# Mutating a helical minibinder against a Vibrio Cache domain protein

The target was a Cache 3/Cache 2 fusion domain-containing protein from Vibrio, and the sequence used may represent a single domain of it. The site lay where a helix and the loop following it meet a set of β-strands.

Target sequence: KAGQPYYAQIKLYGERYITYYAPIKDATGKVAGLSFIGLPVDQATQTLFDTLEEIKWGDTGYTIIVDNDENNLGKYLLHPAKSGSDSSILEVADYNGHKPFGQIFEQSSGLIRYPFEYQGNVGEKYLVYTEVPGWNWKLLGGTFIKEVTKGSDTLLTLIA

Starting binder sequence: MEEEKELTEEEIEEKQEEFFVKLIELLAKLFSEENLEENLKEFLDFLADNMDYYMEALEKGDISEDMKGEISSFYSFVKKIYEIAYDFFEKIK

This is the structural model for those sequences.
Amino acid sequence: KAGQPYYAQIKLYGERYITYYAPIKDATGKVAGLSFIGLPVDQATQTLFDTLEEIKWGDTGYTIIVDNDENNLGKYLLHPAKSGSDSSILEVADYNGHKPFGQIFEQSSGLIRYPFEYQGNVGEKYLVYTEVPGWNWKLLGGTFIKEVTKGSDTLLTLIA
Amino acid sequence: MEEEKELTEEEIEEKQEEFFVKLIELLAKLFSEENLEENLKEFLDFLADNMDYYMEALEKGDISEDMKGEISSFYSFVKKIYEIAYDFFEKIK
């Protein structure tokens, strides 16, 4: 980890870049610093990110990408909310104050059920997640909140 | 304990959950540069098959009025994704 190259994505001036970090070693072989290069993602990848931002998962859900690197674990790489903080999905609490999203980083893919409040009513919300091959990311998506959309709770019991 | 024949509410709900699991997997595959066009065609076919399934459920359904509303909302969700993905496909051809 320390002393090994790694890749990260950043968004700069409305464009997405892949950065490559590599250690610079002195005459004794010790790490003396880091070098980095910011490379823009290609047009197809840029369009894909823009496309994912357009997908809405019911009234409250959207597509999210978070960093899977242990040094940036859970930090948002793709999120529709306003910029501002250095926040991580690991700090997000459900309606009962529990923070269940660490599970995302314990296996390749899966589904999390958690209590969520919307328009004064509490329901069960789903979060599906999977790793993204080659990118050290987790791709996340939310599902419908049945009590918000139809007043039915049947869909919420069928998670496998 | 009643089971209805065609397109039961239970079957529809199971299908919806299977859809979400597969959806996120196929979306993740779209980041593979090596097989982008093939993966995108698979994604579009998946969405189209699900649209057909839910339209058939709405047309033939022995399903409650509440369930019809949920399926219609879900169909619209899938259709929106299909339209977005199709536009993406046209841009990269």

The 93-residue binder addressed this site with its first and third helices. All structures and effects described here come from computational prediction, and none was measured. Each variant was built on, and compared with, the best design up to that point, called the reference. Mutations always refer to the binder.

## 1. E14G and L23F

Both mutations fell in the first helix, where E14 had no consistent target partner and L23 lay against target W57. Predicted affinity was far lower, and the starting design remained the reference. The variant could not be placed reliably on the target. Glycine may have destabilized the helix, but its effect could not be separated from that of the phenylalanine.

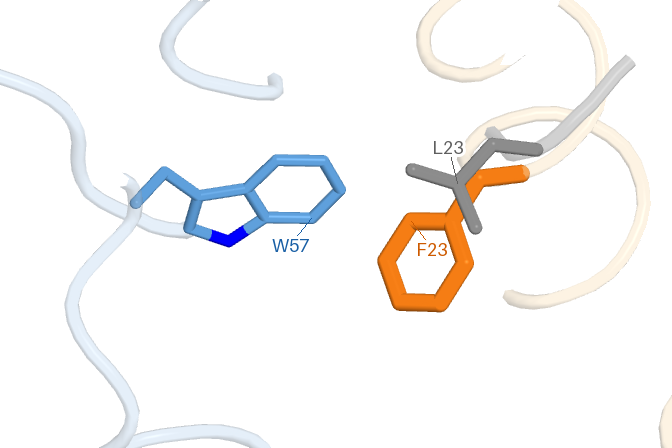
L23F is shown beside target W57, with the old side chain in gray, the new one in orange and target residues in blue. Each close-up shows one of several predicted models, with close polar atoms joined by dashes; some don't hold up in repeat predictions, and the text doesn't count them.

## 2. E13W and I84T

E13 formed a salt bridge with target K146, while I84, in the third helix, contacted target T51, E54 and I55. This pair came out far behind in the prediction and was dropped. No trustworthy binding mode emerged. Removing the charge pair or making a hydrophobic contact smaller and more polar could each have been responsible.

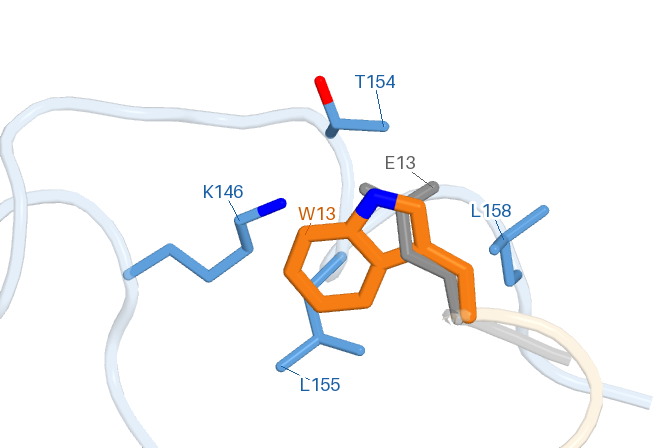
E13W is shown near target K146, T154, L155 and L158, with the variant laid onto the earlier design's pose.

## 3. A28S

The methyl group of A28, in the first helix, rested against target V132. Serine was computed to be unfavorable, so alanine stayed. The position of the mutant on the target was uncertain. A hydroxyl beside a valine would plausibly lose water without gaining a hydrogen bond, and serine also supports helices less well.

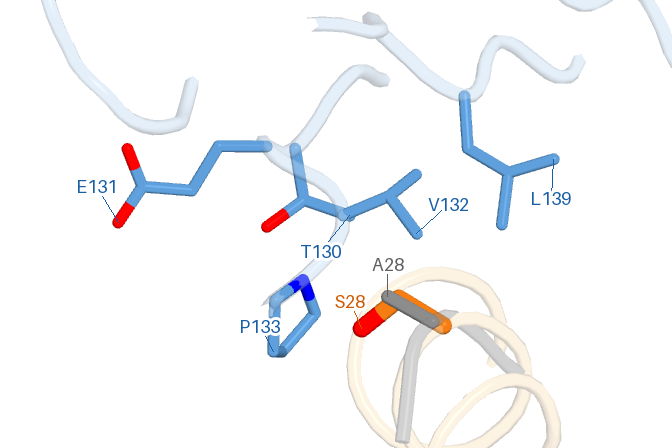
A28S is shown with target T130, E131, V132, P133 and L139.

## 4. F77V

From the third helix, F77 reached target K56, W57 and F144. Predicted affinity was lower with valine, and the reference was unchanged. The model gave no dependable arrangement of the complex. A short, β-branched side chain probably could not span the distance to W57, and it is a poorer fit for a helix.

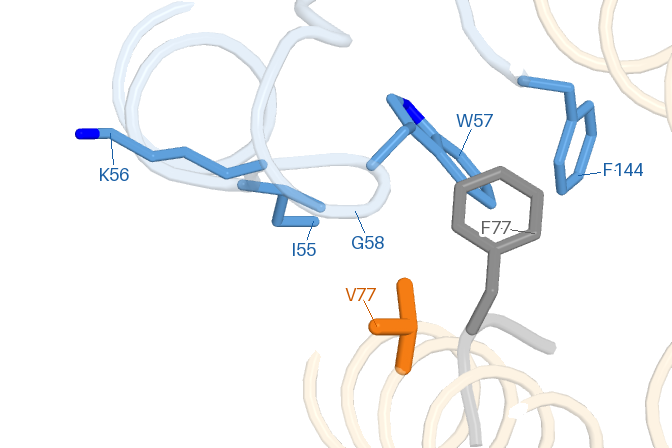
F77V is shown with target I55, K56, W57, G58 and F144.

## 5. L27Y, F31Y and F77T

L27 touched target L52, F31 sat among target L48, F49, L52, V132 and W137, and F77 lay against W57 and its neighbors. The combination was predicted to be damaging and was discarded. Again the binder's placement was unresolved. Each mutation brought a hydroxyl into largely nonpolar surroundings, and threonine shared the short reach of valine, but no single culprit could be identified.

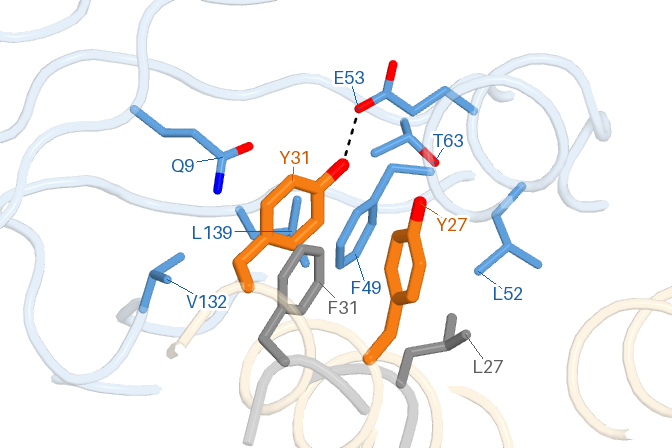
F31Y and L27Y are shown with target Q9, F49, L52, E53, T63, V132 and L139.

## 6. M67I

M67 belonged to the third helix and made no persistent contact with the target. Isoleucine came out ahead in the prediction, and this variant became the reference.

I67 also stayed clear of the target. Elsewhere, binder F88 gained a contact with target T51 and binder K91 with T47, while binder I24 lost target Y129 and F77 lost F144. A change in the binder's internal packing may have adjusted how its helices sat, though the contacts did not establish a cause.

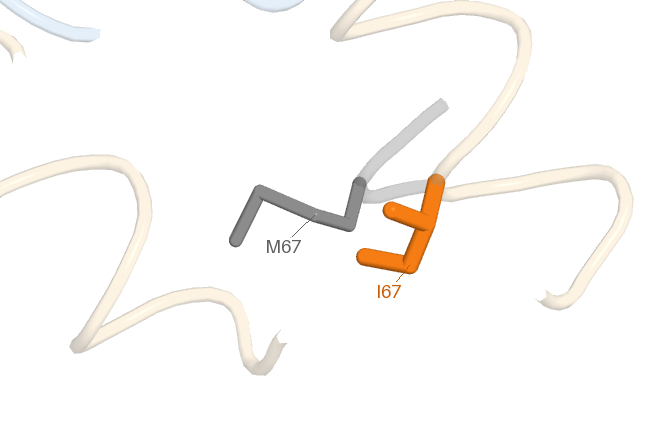
M67I is shown with no target residue close enough to be drawn.

## 7. I24V, E25Q and F77M

I24 was surrounded by target W57, V128, T130, L139 and L140. E25 only grazed target S109 and T130, and F77 now leaned on W57. Predicted affinity was higher, and all three mutations were carried forward.

V24 kept the contacts of isoleucine and added target Y129, Q25 remained peripheral, and M77 still reached W57. The smaller valine may have let the helix settle against the strands. Methionine, unlike valine or threonine, presumably had the length to replace phenylalanine. The gain could be assigned only to the set.

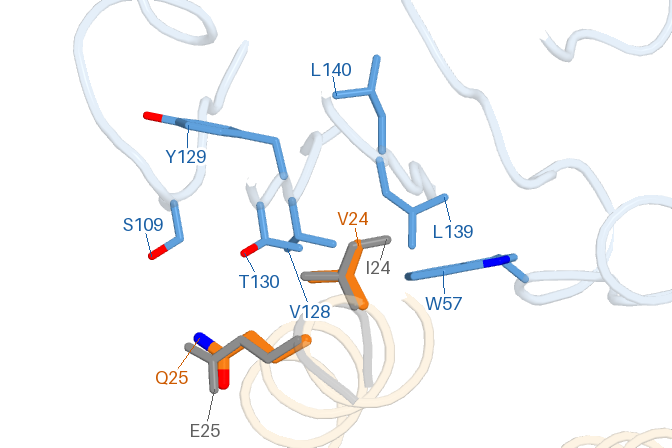
I24V and E25Q are shown with target W57, S109, V128, Y129, T130, L139 and L140.

## 8. L30M

Near the end of the first helix, L30 contacted target L48. Methionine was computed to be strongly unfavorable and was not kept.

M30 still met L48. Binder L27 gained target L139, but V24 lost target L140 and binder I92 lost A44. These modest changes did not explain so large an effect, although branched leucine may have held this edge of the interface more firmly than a flexible chain.

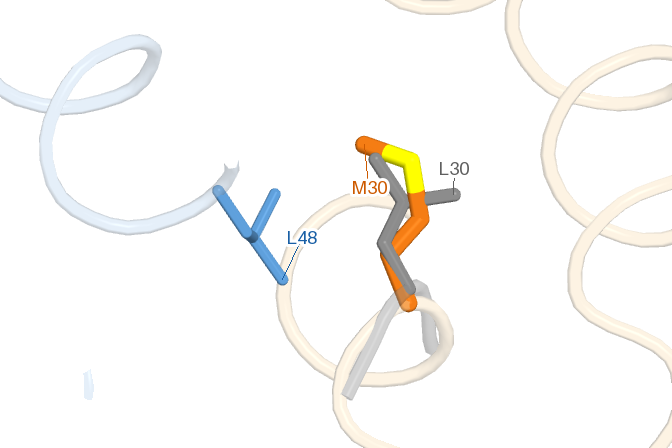
L30M is shown beside target L48.

## 9. E17D and L23Y

E17, in the first helix, formed a salt bridge with target R113 and lay against L111 and Y126, while L23 contacted target W57. The pair was predicted to be tolerated, with no clear gain, so the reference stood.

D17 kept the salt bridge and hydrogen-bonded to Y126 but no longer reached L111. Y23 stayed on W57. Binder F19 gained W57, L27 gained target L139, and F31 made a backbone hydrogen bond to target W135, whereas V24 lost L139 and L140. Gains and losses may have cancelled. The result also suggested that an aromatic ring at position 23 was not, by itself, what harmed variant 1.

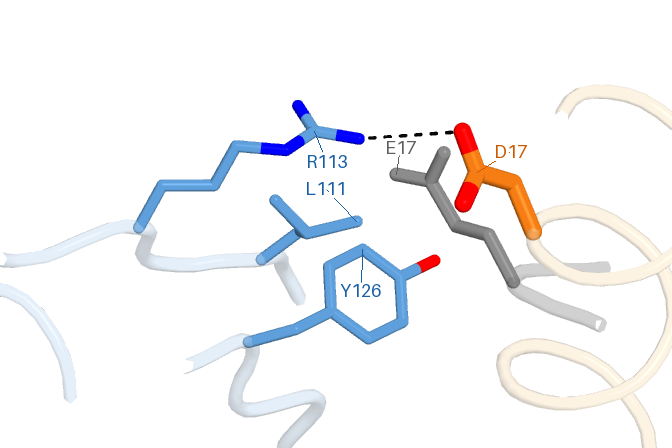
E17D is shown with target L111, R113 and Y126.

## 10. E9R, F20R and L27F

E9 had no regular target partner. F20 covered target W57, Y126, V128 and T143, and L27 touched target L52 and I55. Predicted affinity fell steeply, and the variant was set aside. No credible docking was obtained. Putting a charge in place of the central F20 ring was a likely cause, though crowding at position 27 could also have contributed.

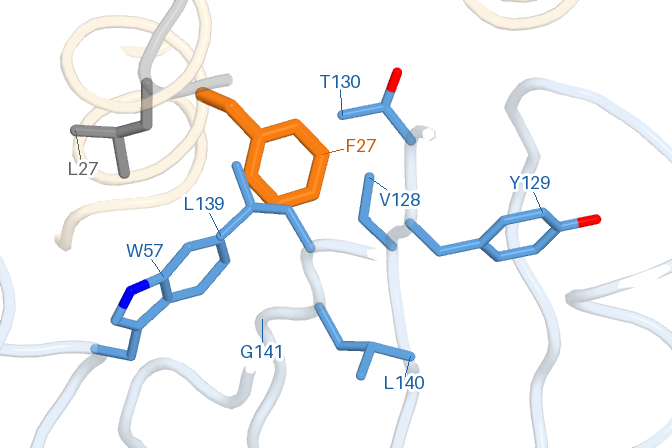
L27F is shown with target W57, V128, Y129, T130, L139, L140 and G141.

## 11. F74M and F88Y

In the third helix, F74 no longer contacted the target consistently, while F88 lay along target T47, L48 and T51. These mutations were predicted to be advantageous, and both entered the reference.

M74 remained off the target, and Y88 kept the same partners. Binder F31 lost target T45, K91 lost T47 and I92 lost A44, so the contacts offered no evident explanation. Tyrosine may suit a rim lined with threonines, but an internal effect of M74 was equally possible.

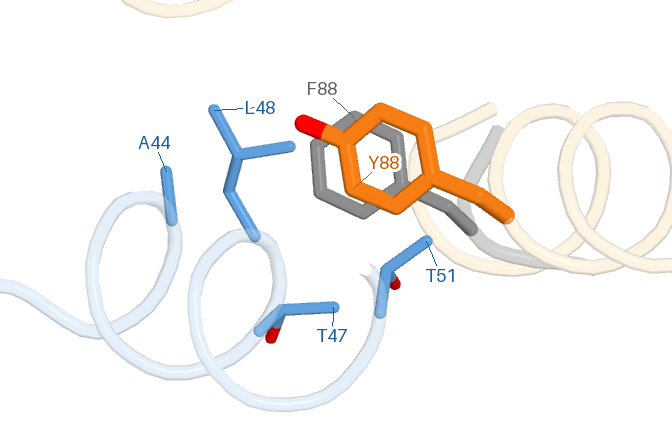
F88Y is shown with target A44, T47, L48 and T51.

## 12. E33F

E33, in the loop after the first helix, sat near target D42, another negative charge. Predicted affinity was much lower with phenylalanine, so glutamate was retained.

F33 contacted target I18 and F49, and the binder moved on the target. Binder S32 gained target P133, but V24 lost L140, L30 lost L48 and F31 lost V132. Although the potential repulsion was gone, the ring apparently found its new partners at the expense of the established hydrophobic interface.

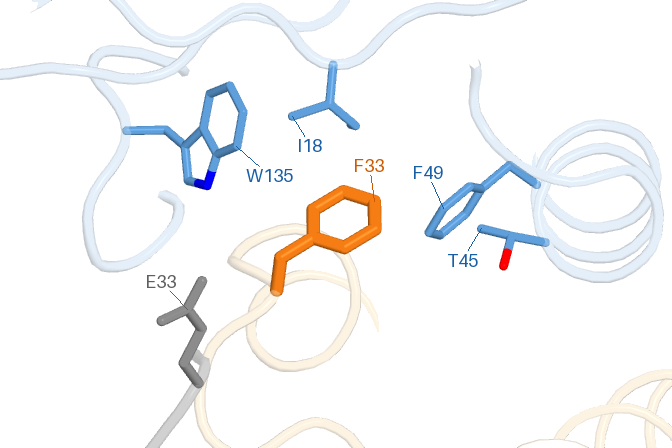
E33F is shown with target I18, T45, F49 and W135, with the old binder laid onto the new pose.

## 13. D87K

D87, in the third helix, had no lasting interaction with the target. Reversing its charge left predicted affinity essentially unchanged, and the mutation was not adopted. K87 did form a salt bridge with target E54. Such a pair at the edge of an interface probably gains little, since water competes for both charges.

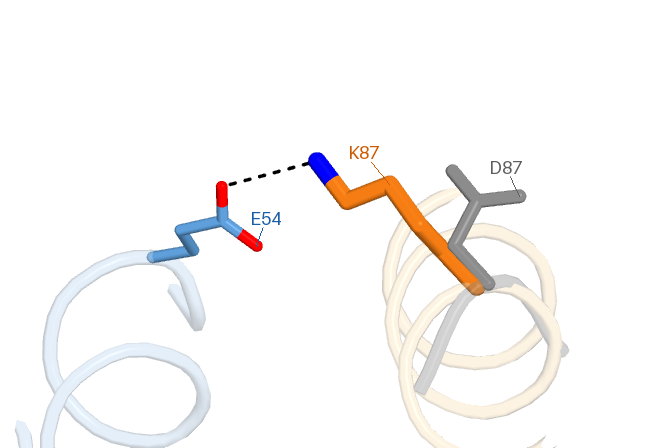
D87K is shown beside target E54.

## 14. E14K, E33F and I81T

E14 was not engaged with the target, E33 neighbored target D42, and I81, in the third helix, contacted target I55. This variant came out behind in the prediction and was not retained.

K14 found no partner, F33 met target I18, T45 and F49, and T81 only brushed T51, L52 and I55. The binder was displaced. Its V21, L27 and L30 gained target V128, L139 and L52, respectively, but V24 lost L140, and both L30 and F31 lost L48. The resemblance to variant 12 pointed to F33, with the weakened contact at position 81 a possible contributor.

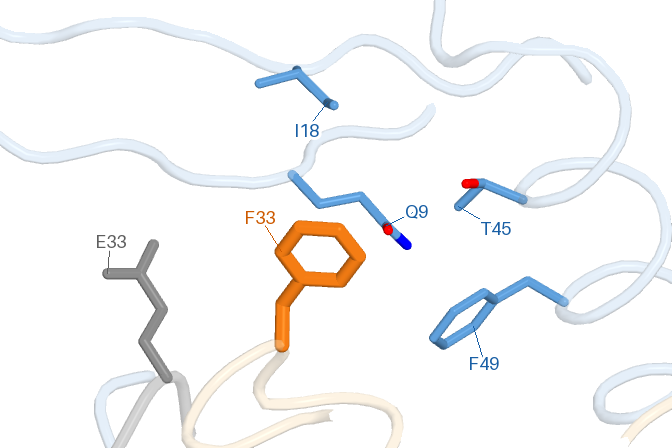
E33F is shown with target Q9, I18, T45 and F49, with the old binder laid onto the new pose.

## 15. E33F, G69N and K91M

E33 lay close to target D42. In the third helix, G69 had no stable target contact and K91 just skimmed target T47 and E54. The combination was predicted to be severely damaging, leaving the reference in place.

F33 touched target Q9, I18 and F49, N69 stayed off the target, and M91 reached A44. As the binder changed position, its V21, S32 and M74 gained target V128, P133 and W57, respectively, while V24 lost W57, Y129 and L140. Every variant containing F33 thus disturbed V24, suggesting a shared cause.

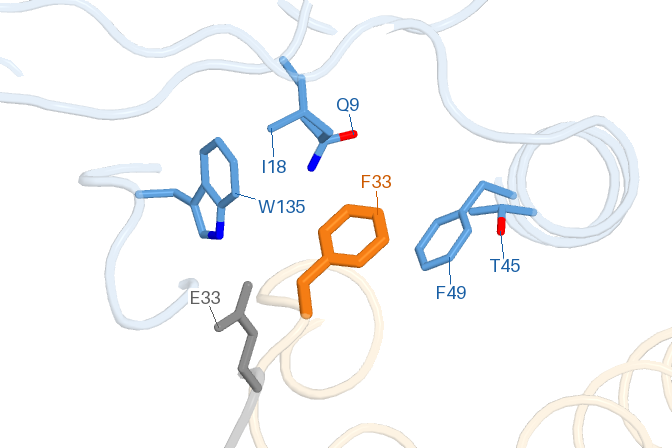
E33F is shown with target Q9, I18, T45, F49 and W135, with the old binder laid onto the new pose.

## The final design and what the target wants

The best design was variant 11, carrying I24V, E25Q, M67I, F74M, F77M and F88Y. Its predicted affinity was far higher than that of the start, and its interface was modelled with confidence.

Final binder sequence: MEEEKELTEEEIEEKQEEFFVKLVQLLAKLFSEENLEENLKEFLDFLADNMDYYMEALEKGDISEDIKGEISSMYSMVKKIYEIAYDYFEKIK

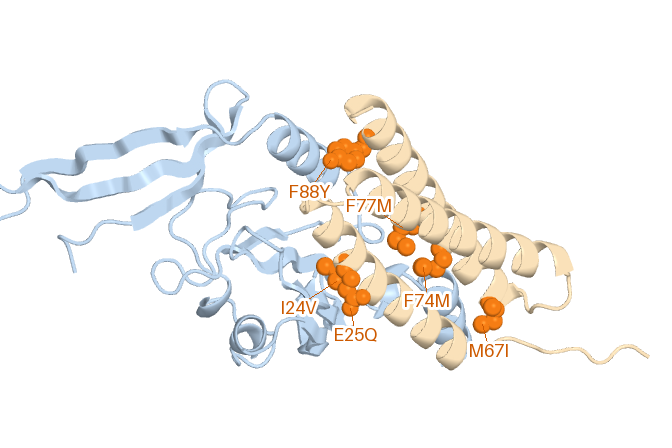
The final complex is shown with the target in pale blue, the binder in pale orange and the side chains that differ from the start as orange spheres.

The predictions favored a continuous hydrophobic face on the first helix. It had an aromatic F20 over target W57 and V128, a compact V24 between W57 and the strands, leucines at 27 and 30 against the target helix, and F31 among target L48, F49, L52 and W137. Alanine was preferred to serine at 28. Position 23 appeared to accept leucine or tyrosine, and position 17 either acidic residue opposite target R113.

On the third helix, the favored designs had a long nonpolar side chain at 77 to reach target W57, isoleucines at 81 and 84 against I55, and an aromatic ring at 88 along T47, L48 and T51. Isoleucine at 67 helped without touching the target.

The predictions argued against valine at 77, methionine at 30 and phenylalanine at 33 and, less certainly, against polar or charged replacements within the hydrophobic face. New peripheral contacts brought no predicted benefit on their own, and they were costly when the central residues were displaced.